A tryptophan on a β-strand, flanked by the prolines of a loop and a helix, is the landmark of this site on a VapC family toxin from a type II toxin-antitoxin system of Tetrasphaera. The binder was a nanobody, numbered here sequentially along its chain rather than by an antibody convention. Every structure and every judgment of binding came from computation, not measurement.

Target sequence: MLTGGSEFVVDAAVLVSMVTAVGAGPEWAEDLCLGSVLHSPHHVLPECANAIRRLERSGSISGRQAEGAHRDLLALDLDVWPYAPLAFRAWELRHRLTSYDASYVALAEALGLPLATLDAAIPTTPGARCTFLTPPGPN

Starting nanobody: DVQLQASGGGSVQAGGSLRLSCVASQNLSRFPILGWYRQVPGSQRERVALIYEDRTEYAGSVEGRFTISRDNAKNSIYLQMNNLKPEDSAVYYCRAFSVRDYWGQGTQVTVSS

Co-folded model of the target and the binder:
Amino acid sequence: MLTGGSEFVVDAAVLVSMVTAVGAGPEWAEDLCLGSVLHSPHHVLPECANAIRRLERSGSISGRQAEGAHRDLLALDLDVWPYAPLAFRAWELRHRLTSYDASYVALAEALGLPLATLDAAIPTTPGARCTFLTPPGPN
Amino acid sequence: DVQLQASGGGSVQAGGSLRLSCVASQNLSRFPILGWYRQVPGSQRERVALIYEDRTEYAGSVEGRFTISRDNAKNSIYLQMNNLKPEDSAVYYCRAFSVRDYWGQGTQVTVSS
């Protein structure tokens, strides 16, 4: 019996949570992503690497953990997509989202797929035309 | 404003072929992302084939059997469908995406066993 076999766009926060096991929702992120076809904008990898770097610098993870997380990130079977075809739509969203977040939304719209995110504000974005996958709400 | 007119649907026996066409009212080079979707009544539209700049992408269920192409001189997008199966029966919609999302009116494909 197959579980988790779905296809979606995934943001950096979900990937970082999965590879570091730090922050909100690492079990949810792992359960969602394992066995799934994952898509992201091309910039997702340096975005994740920088987030891992910040976790190490803040003491949230050790240097060994950071090295392992970066290696695991690069081992992910992740389809990445160039920004330029998304640029007009992402730019239209610039007053509601950072360009990084807008790129994830625009990609999800372009592929006709949901966007997996840990940022509770992104699913409430006015004018977004994709659905969202989010962890169950906290109390 | 962009209008997309889909055509080329029809009835065919399993194993057969059809070619769908979609003519745009404006220059297709304005659209970096073009695609074909299909919908069976009571289901969501599903992605069939996509052109993303110079990259093509196909749903796993149609890979190897369907080919998407574009002809900018004719402002047209095509879907060549070979080795058709009854589960390919659906309304097929062409799509153009940039800032806004434009859809054709649909063309029915019916594959009998």

Each design was made from the best one so far, called the parent.

## Design 1: Y52K, R95T, S98D

In the parent, Y52 of CDR2 lay against target W81, P82, P85 and L86 and hydrogen-bonded to the P82 backbone. In CDR3, R95 bonded to the backbone of target E109 and A110, while S98 grazed target R89. Of the parent and the triple mutant, the better predicted binder was the parent. The mutant could not be placed reliably. Losing the tyrosine ring or the arginine's hydrogen bonds may have mattered, but neither was tested alone here.

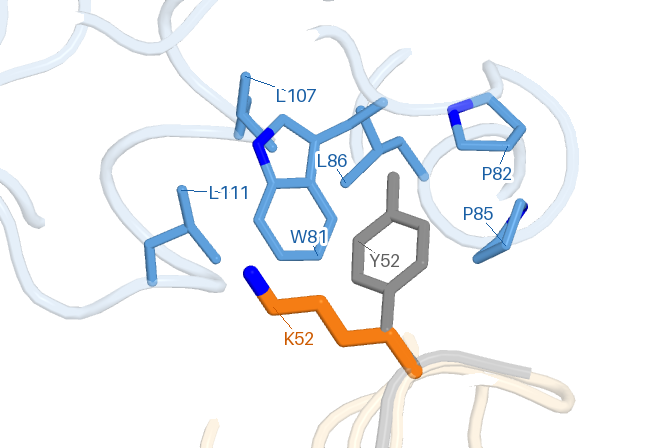
Y52K overlaid on the parent's pose near target W81, P82, P85 and L86, with the old side chain gray, the new one orange and target residues blue. The close-ups each come from a single predicted structure, whose polar contacts are dashed; the text goes by what most predictions agree on, which may be fewer bonds.

## Design 2: I33T

I33, in CDR1, rested on target P85. For predicted binding, I33T was highly detrimental, and no dependable pose emerged. Threonine keeps isoleucine's β-branch but is shorter and polar, so it probably covered the nonpolar proline ring poorly.

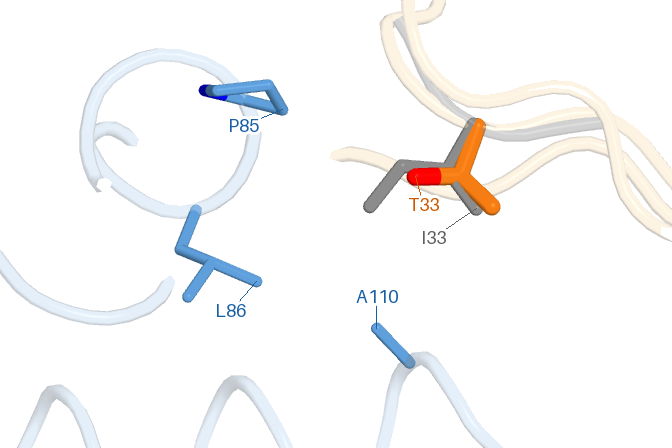
I33T overlaid on the parent's pose near target P85, L86 and A110.

## Design 3: P32V, I33L, F97P

Binder P32 and I33 both touched target P85, and F97 of CDR3 lay across target R89, E109 and A110. The model indicated that the three mutations weakened the interface. Their contacts were uncertain. F97P is a plausible cause, since proline removes an aromatic surface and constrains the backbone, but its effect was not isolated.

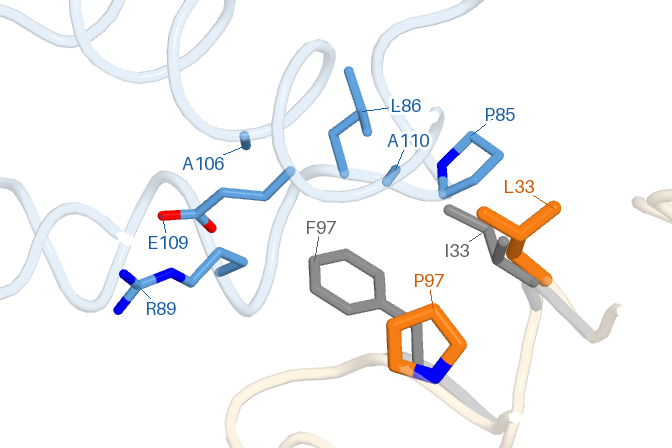
F97P and I33L overlaid on the parent's pose near target P85, R89, E109 and A110.

## Design 4: L50Q, Y52T, R55E

All three mutations fell in CDR2. L50 brushed target A110 and L111, Y52 covered the patch around target P82, and R55 leaned on target W81 while hydrogen-bonding to the V80 backbone. The predicted interaction lost much strength against the parent, leaving no trustworthy pose. Glutamate cannot donate arginine's hydrogen bond, and the other mutations removed nonpolar surface, so several losses may have combined.

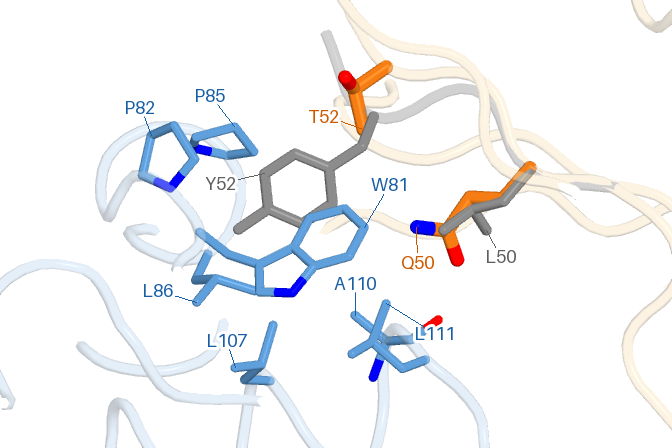
Y52T and L50Q overlaid on the parent's pose near target W81, P85, A110 and L111.

## Design 5: Y52D, R55Y, S98H

Binder Y52 and R55 each touched target W81 and bonded to the nearby backbone, whereas S98 scarcely reached target R89. Between parent and mutant, the parent was predicted to bind far better. The mutant's position was unresolved. Aspartate may have been costly to bury against the target's prolines, although the other mutations could also have contributed.

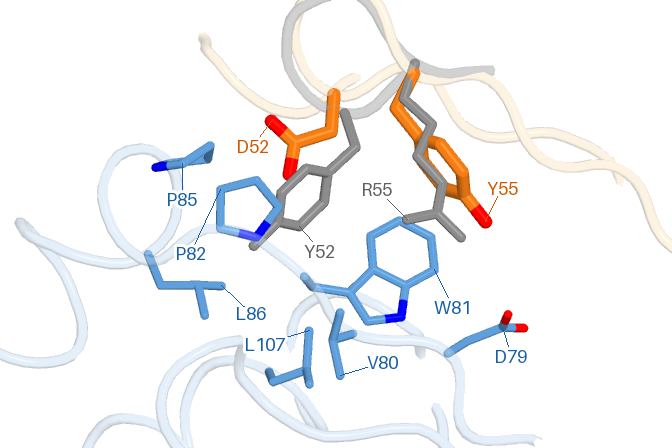
Y52D and R55Y overlaid on the parent's pose near target V80, W81, P82 and P85.

## Design 6: Y52I

This mutation replaced only the tyrosine that met target W81, P82, P85 and L86. It was strongly detrimental to computed binding, and the complex could not be modelled with confidence. Hydrophobicity alone seemed insufficient: isoleucine has neither the flat ring nor the hydroxyl of tyrosine.

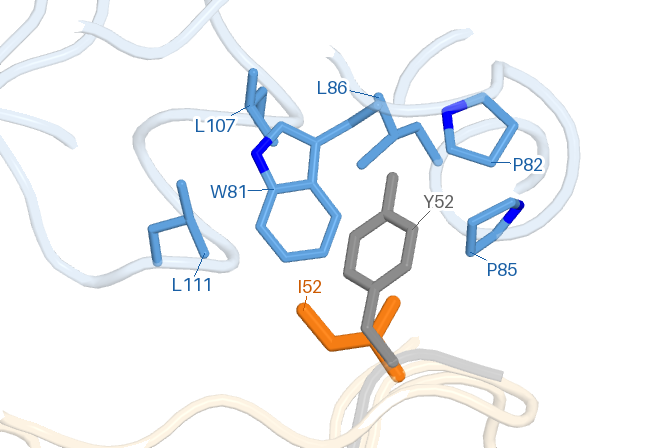
Y52I beside target W81, P82, P85 and L86.

## Design 7: L50K, R55I, V99Q

Binder L50 lay at the edge of target A110 and L111, R55 engaged target V80 and W81, and V99 of CDR3 touched target F88 and E92. According to the model, the mutations greatly weakened the interface. No reliable contacts could be read. A charge beside nonpolar residues, or the loss of arginine's bond to the target backbone, might explain the result.

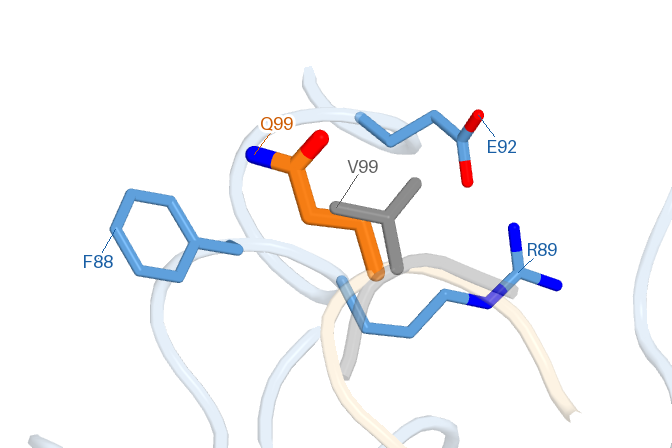
V99Q overlaid on the parent's pose near target F88, R89 and E92.

## Design 8: S98F

S98 of CDR3 made only glancing contact with target R89. With phenylalanine there, the predicted interaction gained strength over the parent. The new ring settled against target F88, while binder V99 lost its contact with target E92. Pairing two aromatic side chains probably buried surface that serine could not reach. S98F was carried forward.

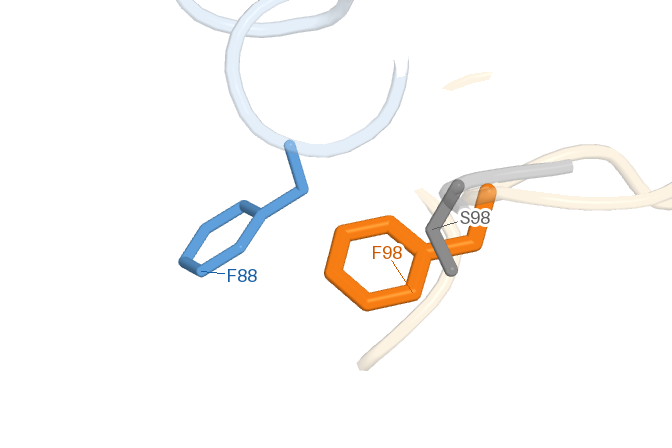
S98F beside target F88.

## Design 9: Y52E

In the new parent, Y52 still spanned target W81, P82, P85 and L86. Of the two, the parent was by far the better predicted binder, and the mutant had no credible placement. Glutamate presumably sacrificed the ring's packing while bringing charge to a largely nonpolar patch.

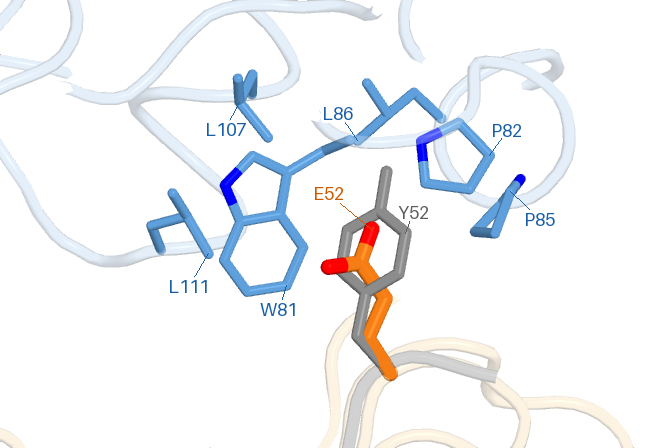
Y52E overlaid on the parent's pose near target W81, P82, P85 and L86.

## Design 10: P32G, E57D, V99N

Binder P32 sat on target P85. E57 of CDR2 touched target W81 near the similarly charged D79, and V99 made a backbone hydrogen bond to target R129. For predicted binding, the combination was beneficial, and it became the parent.

G32 hardly reached target P85, N99 met target F88, and D57 stayed on target W81, now near both E7 and D79. Elsewhere, binder I33 gained contact with target W81 and binder L50 with target L111, while framework Y37 bonded to the target's A110 backbone. Y52 kept only its packing against target P82 and P85. These scattered changes suggest that the nanobody resettled on the site, a gain attributable to no single mutation.

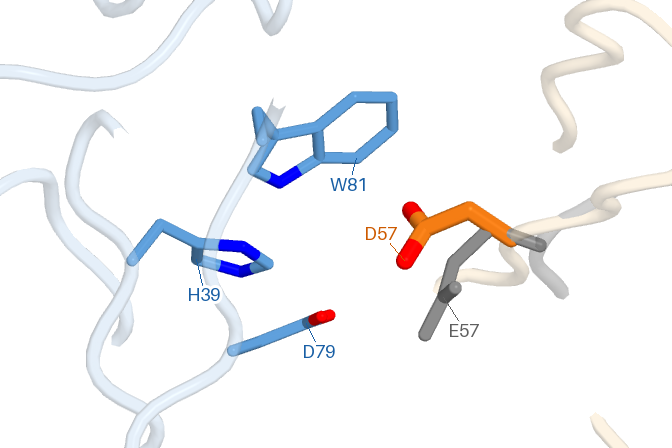
E57D beside target H39, D79 and W81.

## Design 11: Y52M

Binder Y52 now rested on target P82 and P85 without its hydrogen bond. The model indicated that methionine severely weakened the interface, and it offered no firm pose. Since a flexible nonpolar chain could not substitute even here, the rigid ring against the prolines was probably what counted.

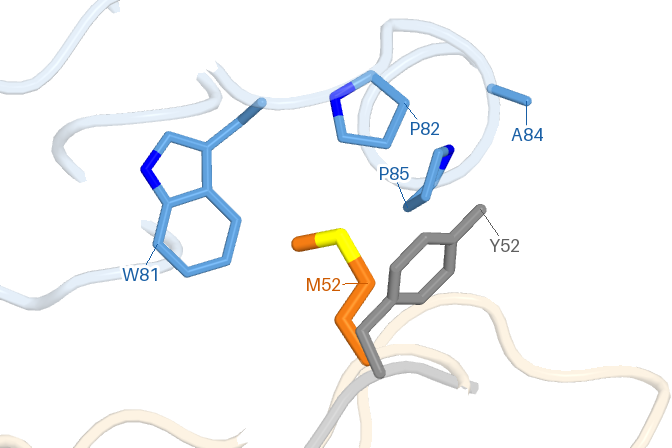
Y52M beside target W81, P82, A84 and P85.

## Design 12: G32Y, I33L, R95W

Binder G32 skimmed target P85, I33 touched target W81 and P85, and R95 lay on target A110 while bonding to the E109 and A110 backbone. The mutant's computed interaction was stronger than the parent's, and all three mutations were kept.

Y32 remained marginal at target P85, L33 retained target W81, and W95 covered target A110 without arginine's hydrogen bonds. Binder F31 gained contacts with target A84 and F88, and N99 hydrogen-bonded to target E92, although L50 left target L111. The new contacts apparently outweighed those lost, but the mutations' shares could not be separated.

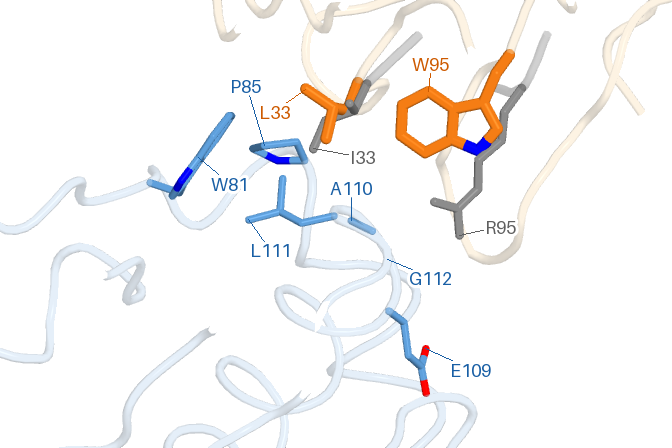
I33L and R95W beside target W81, P85, E109 and A110.

## Design 13: Y52M, D57R, W95R

Binder Y52 lay on target P82 and P85, D57 on target W81 near two acidic residues, and W95 on target A110. Of parent and mutant, prediction favored the parent by a wide margin. The mutant's contacts could not be established. Y52M had been damaging alone and may have masked any benefit of reversing the charge at position 57.

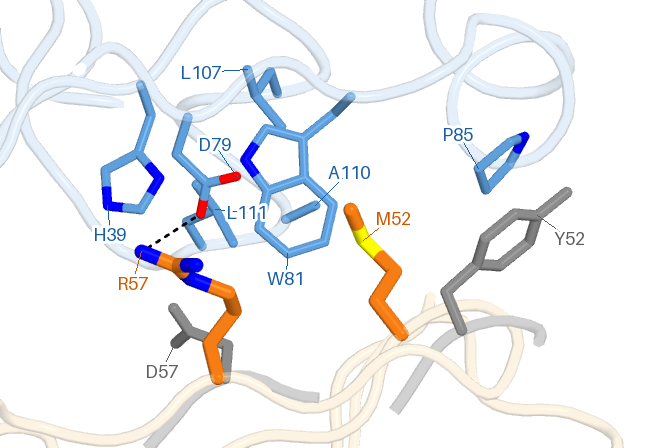
D57R and Y52M beside target H39, D79, W81 and P85.

## Design 14: R30T

R30 of CDR1 only skirted target A84 and P85. For modelled binding, R30T was detrimental. Threonine touched the same residues just as lightly, but binder Y37 lost its bond to the target's A110 backbone. The local contacts did not explain the result, though a small shift in the pose might.

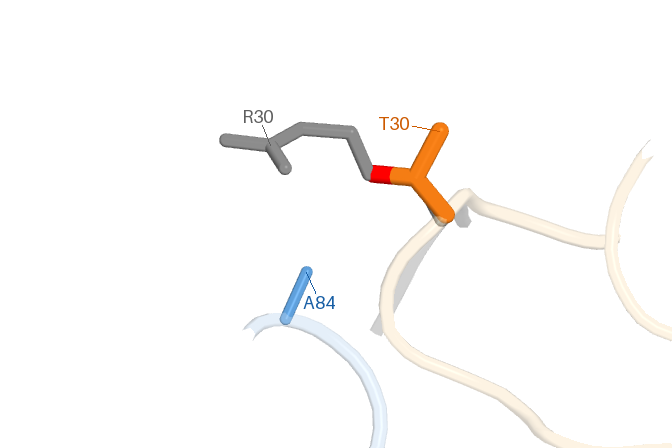
R30T beside target A84.

## Design 15: L33S

Binder L33 pressed against target W81. In the model, serine weakened the interface drastically and left the pose undetermined. As with I33T, a small polar side chain probably failed to supply the nonpolar bulk needed here.

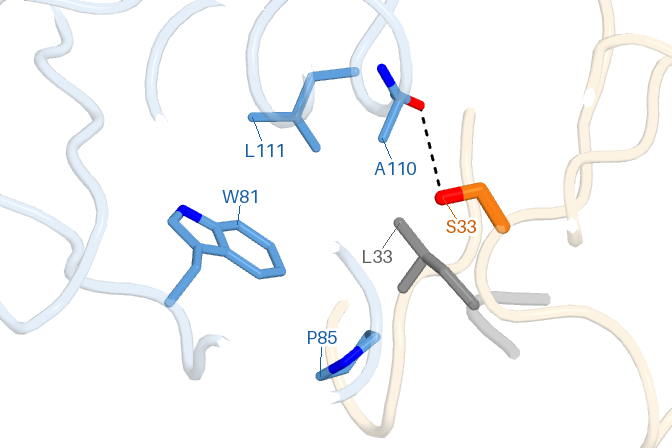
L33S beside target W81, P85, A110 and L111.

## Design 16: R30T, F31W, F98M

Binder R30 bordered target A84 and P85, F31 met target A84 and F88, and F98 also lay on target F88. The predicted interaction lost strength against the parent. Each new side chain kept its predecessor's partners, so the contacts gave no explanation. R30T was unfavorable alone, which left the effects of the other two mutations uncertain.

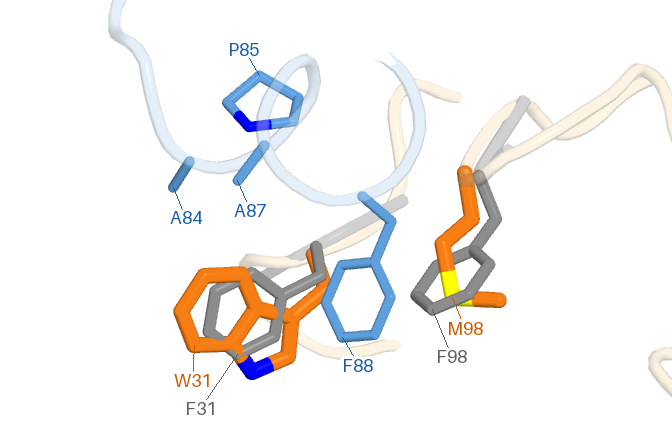
F31W and F98M beside target A84, P85 and F88.

## The resulting nanobody

Design 12 was the best overall, carrying P32Y, I33L, E57D, R95W, S98F and V99N relative to the start. It was predicted to bind far better than the starting nanobody, with moderate confidence in the modelled interface.

Final sequence: DVQLQASGGGSVQAGGSLRLSCVASQNLSRFYLLGWYRQVPGSQRERVALIYEDRTDYAGSVEGRFTISRDNAKNSIYLQMNNLKPEDSAVYYCWAFFNRDYWGQGTQVTVSS

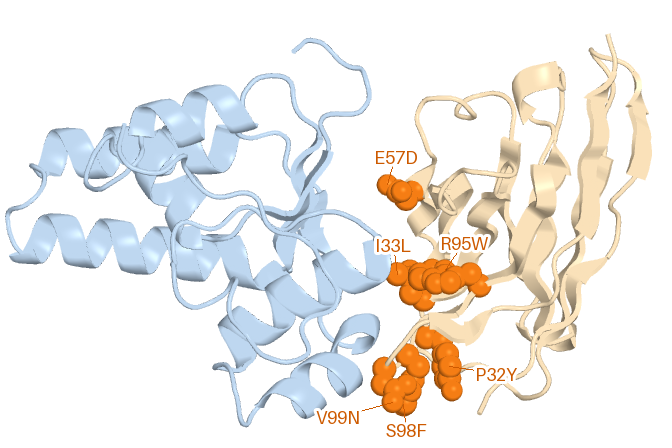
The final complex, with the target pale blue, the binder pale orange and the side chains that differ from the start as orange spheres.

## What the target favored

The predictions favored nonpolar cover over target W81, P82 and P85. The clearest preferences were tyrosine at binder position 52, against the prolines, and isoleucine or leucine at 33. Around this core, the best design placed F31 and F98 on target F88, W95 on target A110, and F97 across target R89, E109 and A110. Of these aromatic residues, only F98 had its benefit isolated.

Polar contacts completed the modelled interface. Framework R47 formed a salt bridge with target E7, binder Y37 and R55 bonded to the target backbone at A110 and V80, respectively, and binder N99 bonded to target E92 and R129. D57 was tolerated despite its acidic neighbors on the target.

The predictions argued against aliphatic or charged replacements for Y52, although no other aromatic residue was tried there. They also disfavored small polar residues at 33 and threonine in place of R30. Binder R55 and F97 were replaced only within unfavorable combinations, so keeping them appeared prudent, though their individual importance was untested.